Engineer: The target is the flagellar protein FlbD from Spirochaetota, possibly just one domain of it. What does the site look like?

Analyst: It pairs an exposed strand edge with a helix bearing hydrophobic, acidic and basic side chains. Every structure and effect on binding here comes from computation, not experiment.

Engineer: The target sequence is: MIELNKLNGNVIFVNPHLIETIEPGSDTRINFFTGKTMIVKNTLEEVLEKIVEYRRKLGQNSQEL

The starting nanobody, numbered sequentially rather than by an antibody scheme, is: EVQLQASGGGLVQPGGSLRLSCAASGITSKHYILSWYRQAPGKQREVVATITASGKTGYQDSVEGRFTISRDMAKNTVYLQMNSLKPEDTAVYFCNALVLSGRLTDYWGQGTQVTVSS

Structure prediction before any mutation:
């Protein structure tokens, strides 16, 4: 799970495996393979950074998934 | 199309150093992260080091202080300087680009073997 911020500043946790597309705009729009959509205040670069940080931590503690 | 070309692997004694290079071409998005991964025999592929488009770096705990990721913006090349190498660093090392251009896509280069002999 990665931690993102909604427009009101509240924290949400997102499963990065479910992300299909990420669209720029006034804010960042995330579209999921489930058809769900979400708007966050994190930048595209911040979202990308959090995804690779998640992968790095998974590898450090990795067992089979 | 995105292409990644990794090089610089080899055989080295414990305590030695190697520098890996990855030439990246075809990335047209401003939103990407370049990474080095490694895969040891019988283990899953794992992230070793990452560098963002803005130059921010991150490292796996086991290599922090020993490995340095860097890039040459003019050549679109990312480097991994590996110092104080240990036998547990033996693996195939892969260059990766995580690129956001509508879709979130991973692009992989060929692996380069690093062997640290005891």

How does it sit?

Analyst: Binder I33, L98 and L100 cover a hydrophobic patch around target L48, while CDR3 reaches the strand at target I22. Binder K56, R103 and D106 form salt bridges with target E49, E20 and R55, respectively. This design is our first reference.

Engineer: Would a design with R103->K and D106->Y, both in CDR3, be preferred over the reference?

Analyst: No, the reference is predicted to bind far better. Its salt bridges to target E20 and R55 depend on these positions. Lysine keeps its charge while tyrosine offers none, but the variant's placement is too uncertain to say which contacts survive.

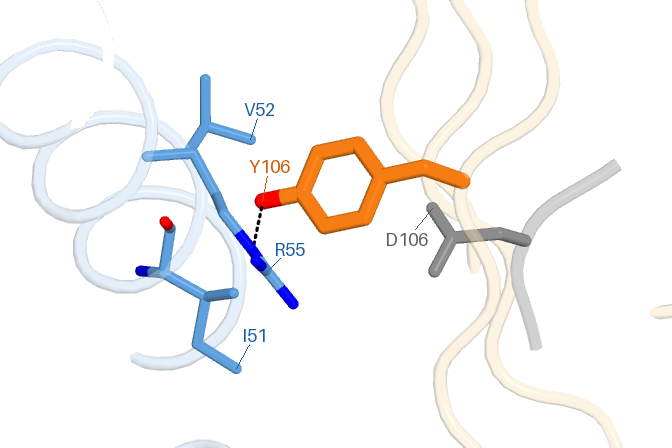
D106->Y beside target I51, V52 and R55, with the old side chain gray, the new one orange and target residues blue. Throughout, dashed lines are the polar contacts of just the one model drawn; the description keeps to bonds found in a majority of the models.

Engineer: Does T52->V in CDR2 with L98->F in CDR3 give better affinity?

Analyst: No, poorer predicted affinity. Binder position 52 gains contact with target E49. The phenylalanine keeps target I51 and R55 but trades L48 for V52, and binder L100 also leaves L48. The ring may fit this patch less well than leucine, though neither edit is isolated.

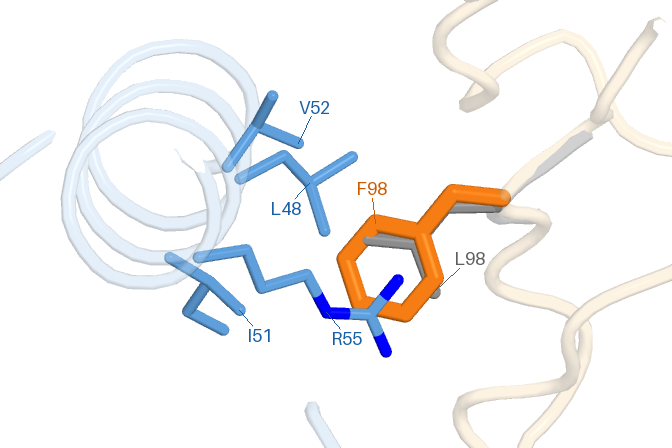
L98->F with target L48, I51, V52 and R55.

Engineer: Do S54->F and K56->S, in CDR2, represent an improvement?

Analyst: No, a predicted regression. The phenylalanine newly rests against target E45, but serine loses the lysine's salt bridge and hardly reaches target E49. A ring is probably poor compensation for a charge pair on this acidic stretch.

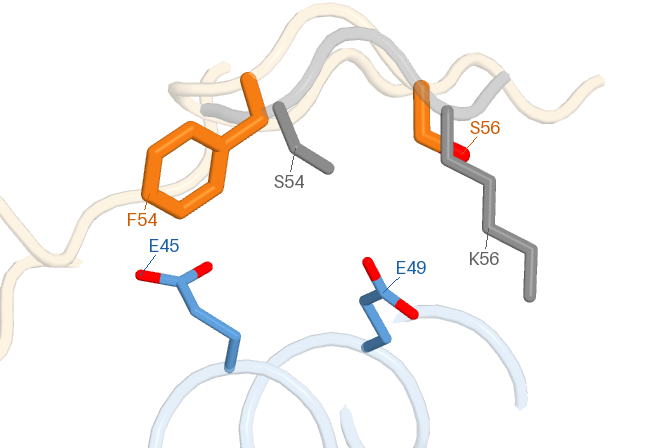
K56->S and S54->F with target E45 and E49.

Engineer: Is T50->I, also in CDR2, harmful or helpful?

Analyst: Harmful, in the prediction. The threonine touches target V52 and hydrogen-bonds to target R56. Isoleucine lacks the hydroxyl for that bond, a plausible cause, although the variant has no reliable pose to confirm it.

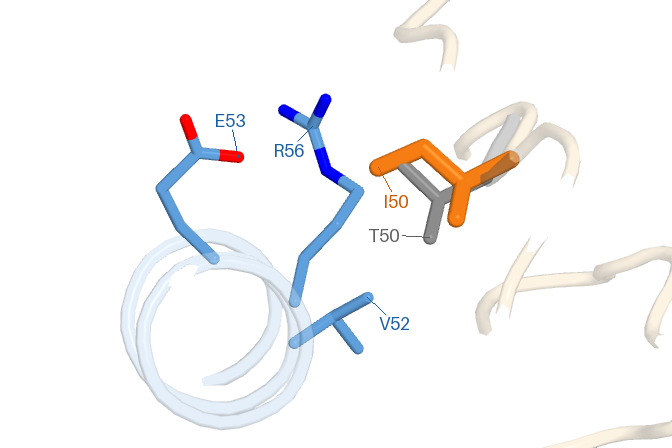
T50->I with target V52, E53 and R56.

Engineer: What do T57->I in CDR2 and L100->A in CDR3 do to the strength of the complex?

Analyst: They are predicted to strengthen it, and this design becomes the reference. Binder position 57 makes no lasting contact either way. Alanine keeps target L44 and L48 but gives up I22. Binder L104 now lies against target I19 and I22 and forms a backbone hydrogen bond with E20. The smaller side chain may let CDR3 settle along the strand, but the credit belongs to the pair.

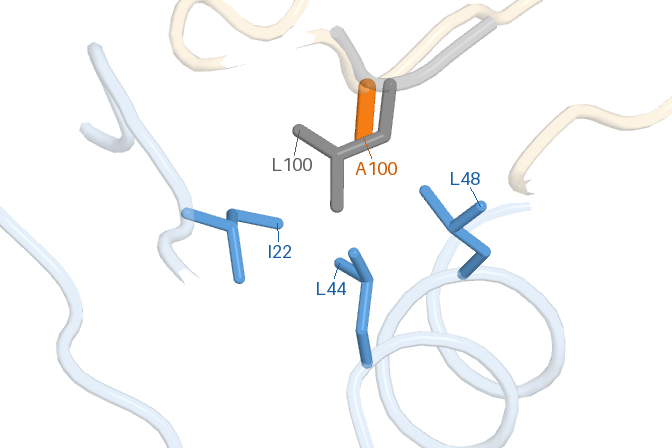
L100->A with target I22, L44 and L48.

Engineer: Would T50->D with Y59->K, both in CDR2, be preferred?

Analyst: Yes, it is predicted to bind better, so both edits carry forward. Aspartate keeps contact with target V52 and forms a salt bridge with R56. Binder position 59 goes from a backbone hydrogen bond with that arginine to a glancing touch. Binder T52 gains a hydrogen bond to target E45, while binder G102 loses its bond to I22. The new charge pair is an appealing explanation, but is not tested alone.

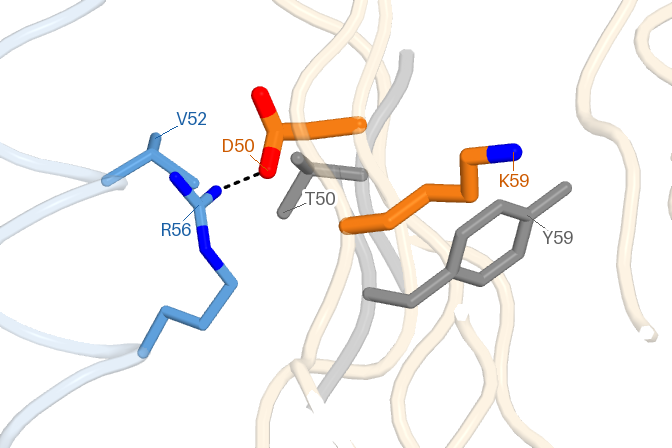
T50->D and Y59->K with target V52 and R56.

Engineer: Does D106->R give better affinity than this reference?

Analyst: No, much poorer predicted affinity. The salt bridge with target R55 gives way to two positive charges close together, and framework Y37 of the binder loses its hydrogen bond to that arginine. Repulsion likely compounds the lost attraction.

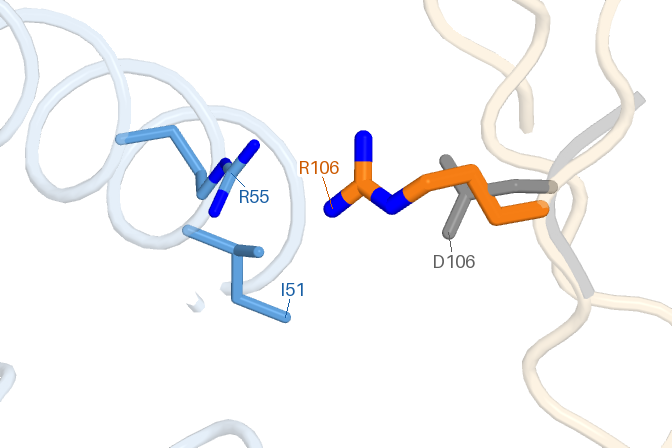
D106->R with target I51 and R55.

Engineer: Is D106->W an improvement?

Analyst: No, the model shows a regression, though a milder one than with arginine. Tryptophan lies against target I51 and R55, but the salt bridge and binder Y37's hydrogen bond both go. Added surface apparently cannot replace those polar partners.

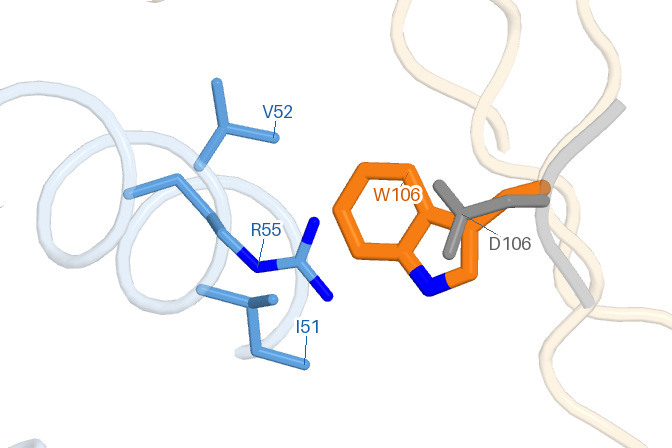
D106->W with target I51, V52 and R55.

Engineer: Is N96->W, at the base of CDR3, harmful or helpful?

Analyst: It is predicted to be very harmful. The asparagine has no consistent contact, whereas tryptophan reaches target V52 and R55. Yet binder H31, V47 and T52 lose their contacts with target P24, V52 and E45, respectively. The ring may wedge the surfaces apart.

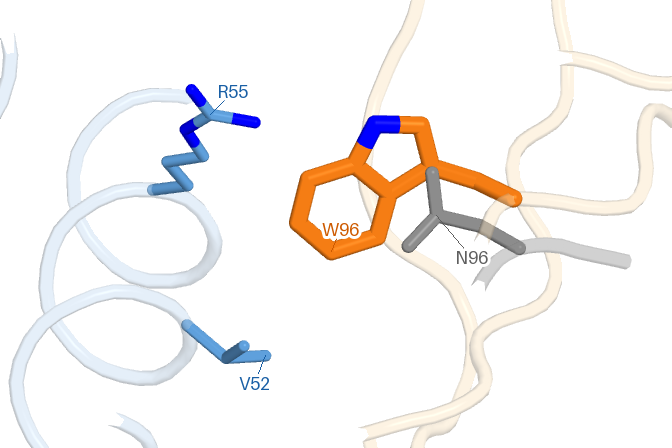
N96->W with target V52 and R55.

Engineer: What does I33->W in CDR1 do to the complex?

Analyst: It weakens it greatly in the prediction. Tryptophan keeps the isoleucine's contacts with target L48 and V52 and adds E49. However, binder H31 leaves target P24, V47 leaves V52, and T52 no longer packs against E49. Again, bulk against the helix seems to displace its neighbors.

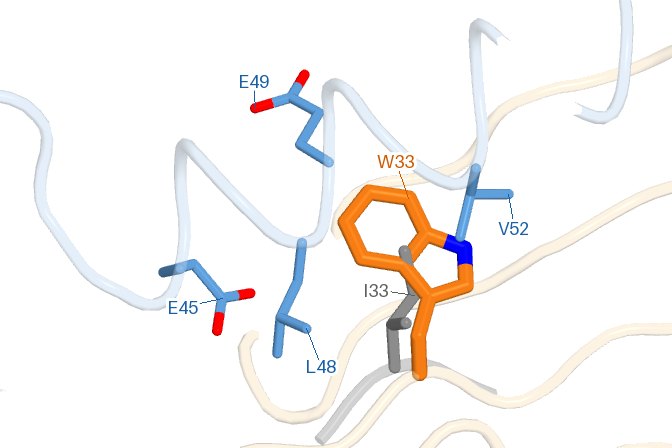
I33->W with target E45, L48, E49 and V52.

Engineer: Would S101->G in CDR3 be preferred?

Analyst: Yes, it is expected to bind better, and becomes the reference. Serine has no stable contact, but glycine forms a backbone hydrogen bond with target I22, and binder G102 regains its own. Binder A100 shifts from target L44 to I22. Glycine allows backbone angles that other residues resist, which probably helps the loop meet the strand edge.

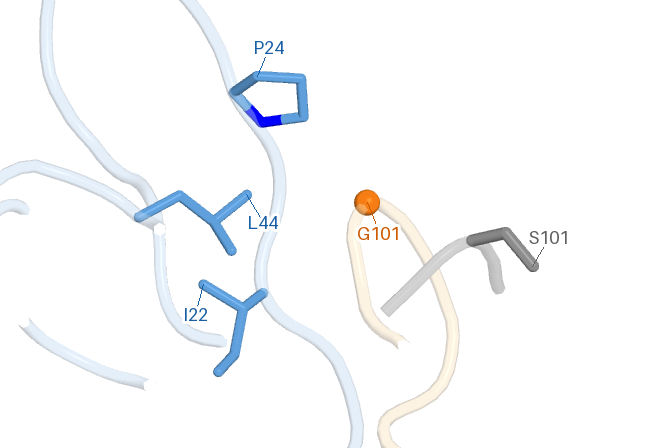
S101->G with target I22, P24 and L44.

Engineer: Does Y32->V in CDR1 with L98->K give better affinity?

Analyst: No, far poorer predicted affinity. The tyrosine only grazes target L48, while the leucine sits against L48, I51 and R55. Lysine would bring a positive charge to a hydrophobic patch beside an arginine. That is only a suspicion, since the edits come together and no dependable pose emerges.

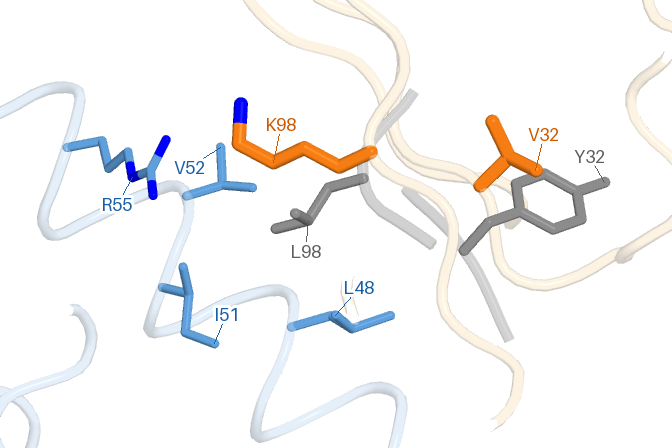
L98->K and Y32->V with target L48, I51, V52 and R55.

Engineer: Do L98->T and L104->I, both in CDR3, represent an improvement?

Analyst: No, a large predicted regression. Threonine hydrogen-bonds to target R55 but abandons L48 and I51. Isoleucine keeps target I22 and adds L48, yet loses I19 and the backbone bond to E20. Binder G101 loses its bond to I22 too. Both hydrophobic cover and strand pairing suffer, perhaps because side chains that branch near the backbone fit poorly here.

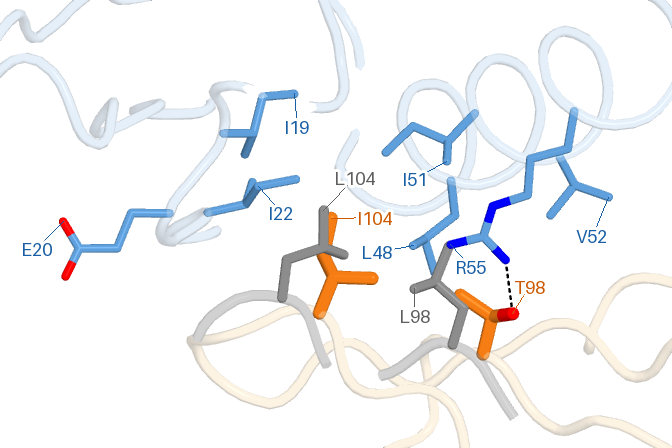
L104->I and L98->T with target I19, E20, I22, L48, I51 and R55.

Engineer: Is I33->W combined with R103->M harmful or helpful?

Analyst: Very harmful, as computed. Binder position 33 moves from target V52 to E45 and L48. Methionine still touches target E20 but cannot form the arginine's salt bridge, and binder K59 and Q60 lose contacts with target R56. The tryptophan is already costly alone in an earlier design, so methionine's share is unclear.

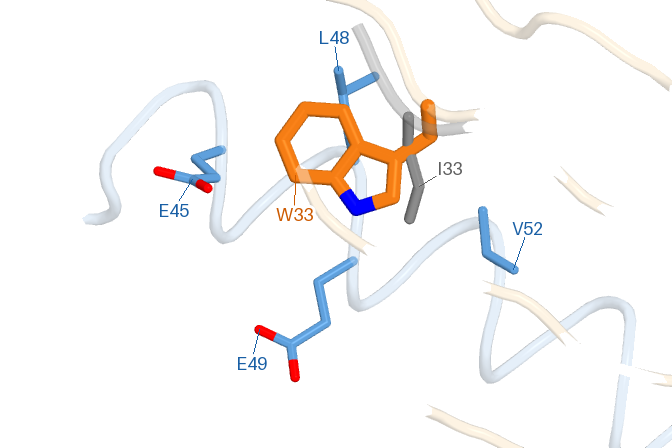
I33->W with target E45, L48, E49 and V52.

Engineer: What do I33->R and G102->N do to the complex?

Analyst: They are predicted to weaken it sharply. Arginine spreads from target V52 to L48 and E49, with no salt bridge. Asparagine loses the glycine's backbone bond to target I22 and merely brushes T21. Binder S54 also loses its hydrogen bonds to target E45. Crowding at the helix or a stiffer loop could be responsible.

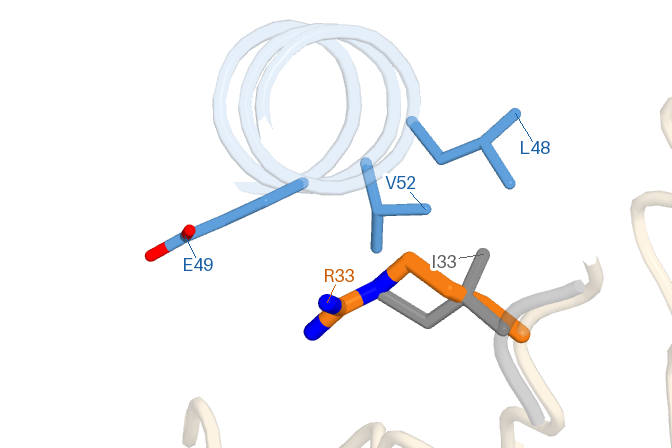
I33->R with target L48, E49 and V52.

Engineer: Would Y32->P with T52->V be preferred?

Analyst: No, the reference is predicted to bind better. Proline gives up the tyrosine's faint contact with target L48. Valine packs against target E45 and E49 as threonine does, but cannot hydrogen-bond to E45, and binder S54 loses a bond there too. The hydroxyl probably matters, though proline may also distort CDR1.

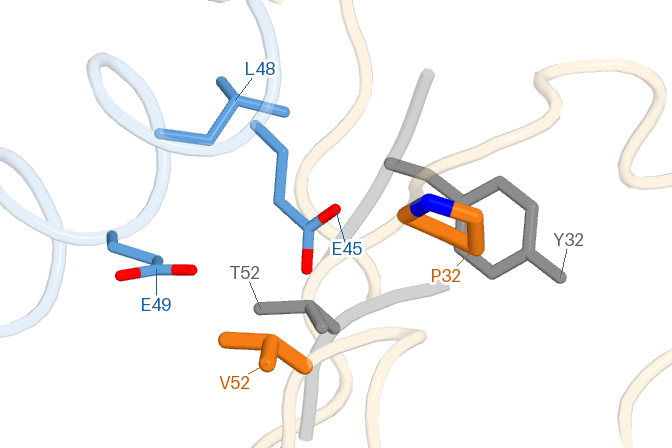
T52->V and Y32->P with target E45, L48 and E49.

Engineer: Does S54->I with D106->N give better affinity?

Analyst: No, poorer predicted affinity. Isoleucine drops away from target E45, losing the serine's hydrogen bonds. Asparagine still hydrogen-bonds to target R55 but lacks the charge for a salt bridge. Either loss could explain the result.

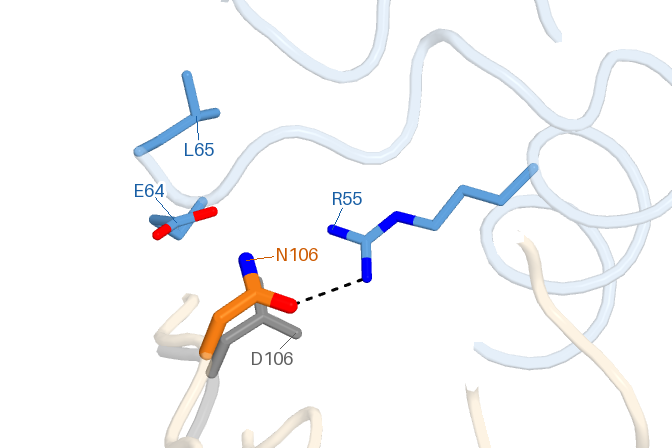
D106->N with target R55, E64 and L65.

Engineer: Do G101->V and G102->I represent an improvement?

Analyst: No, a large regression is predicted. Both positions lose their backbone bonds to target I22. Valine makes no lasting contact, isoleucine only skims target T21, and binder A100 leaves I22 and L48 for L44. Branched residues likely resist the turn that the glycines adopt.

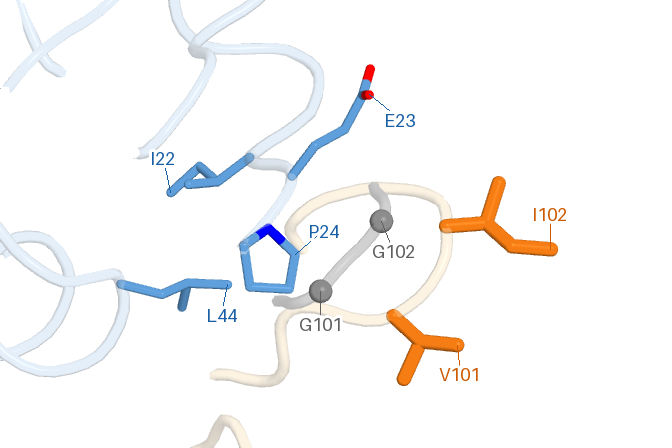
G102->I and G101->V with target I22, E23, P24 and L44.

Engineer: Which design is best overall?

Analyst: The one carrying T50->D, T57->I, Y59->K, L100->A and S101->G. It is predicted to bind far better than the start, with a confidently modelled interface. Its sequence is: EVQLQASGGGLVQPGGSLRLSCAASGITSKHYILSWYRQAPGKQREVVADITASGKIGKQDSVEGRFTISRDMAKNTVYLQMNSLKPEDTAVYFCNALVAGGRLTDYWGQGTQVTVSS

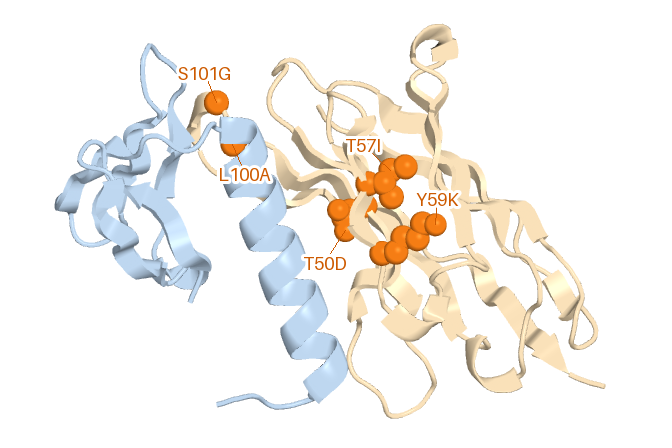
The whole final complex, with the target pale blue, the binder pale orange and side chains that differ from the start as orange spheres.

Engineer: So what does this target want from a binder?

Analyst: At the strand edge, the predictions favor backbone pairing: glycines at binder 101 and 102 bonding to target I22, a small A100 beside them, and L104 covering target I19 and I22 while bonding to E20. On the helix's hydrophobic patch, they favor medium aliphatic side chains, with binder L98 on target L48 and I51 and binder I33 on V52.

Around that patch, they favor matched polar partners: aspartates at binder 106 and 50 for target R55 and R56, binder R103 for target E20, and the hydroxyls of binder T52 and S54 for target E45. Several of these preferences rest on paired edits, so they are less certain.

They disfavor tryptophan at binder 33, 96 or 106, positive charge facing target R55, and branched residues in the glycine turn. Reaching more of the target tends not to pay when it costs a salt bridge or displaces neighboring contacts.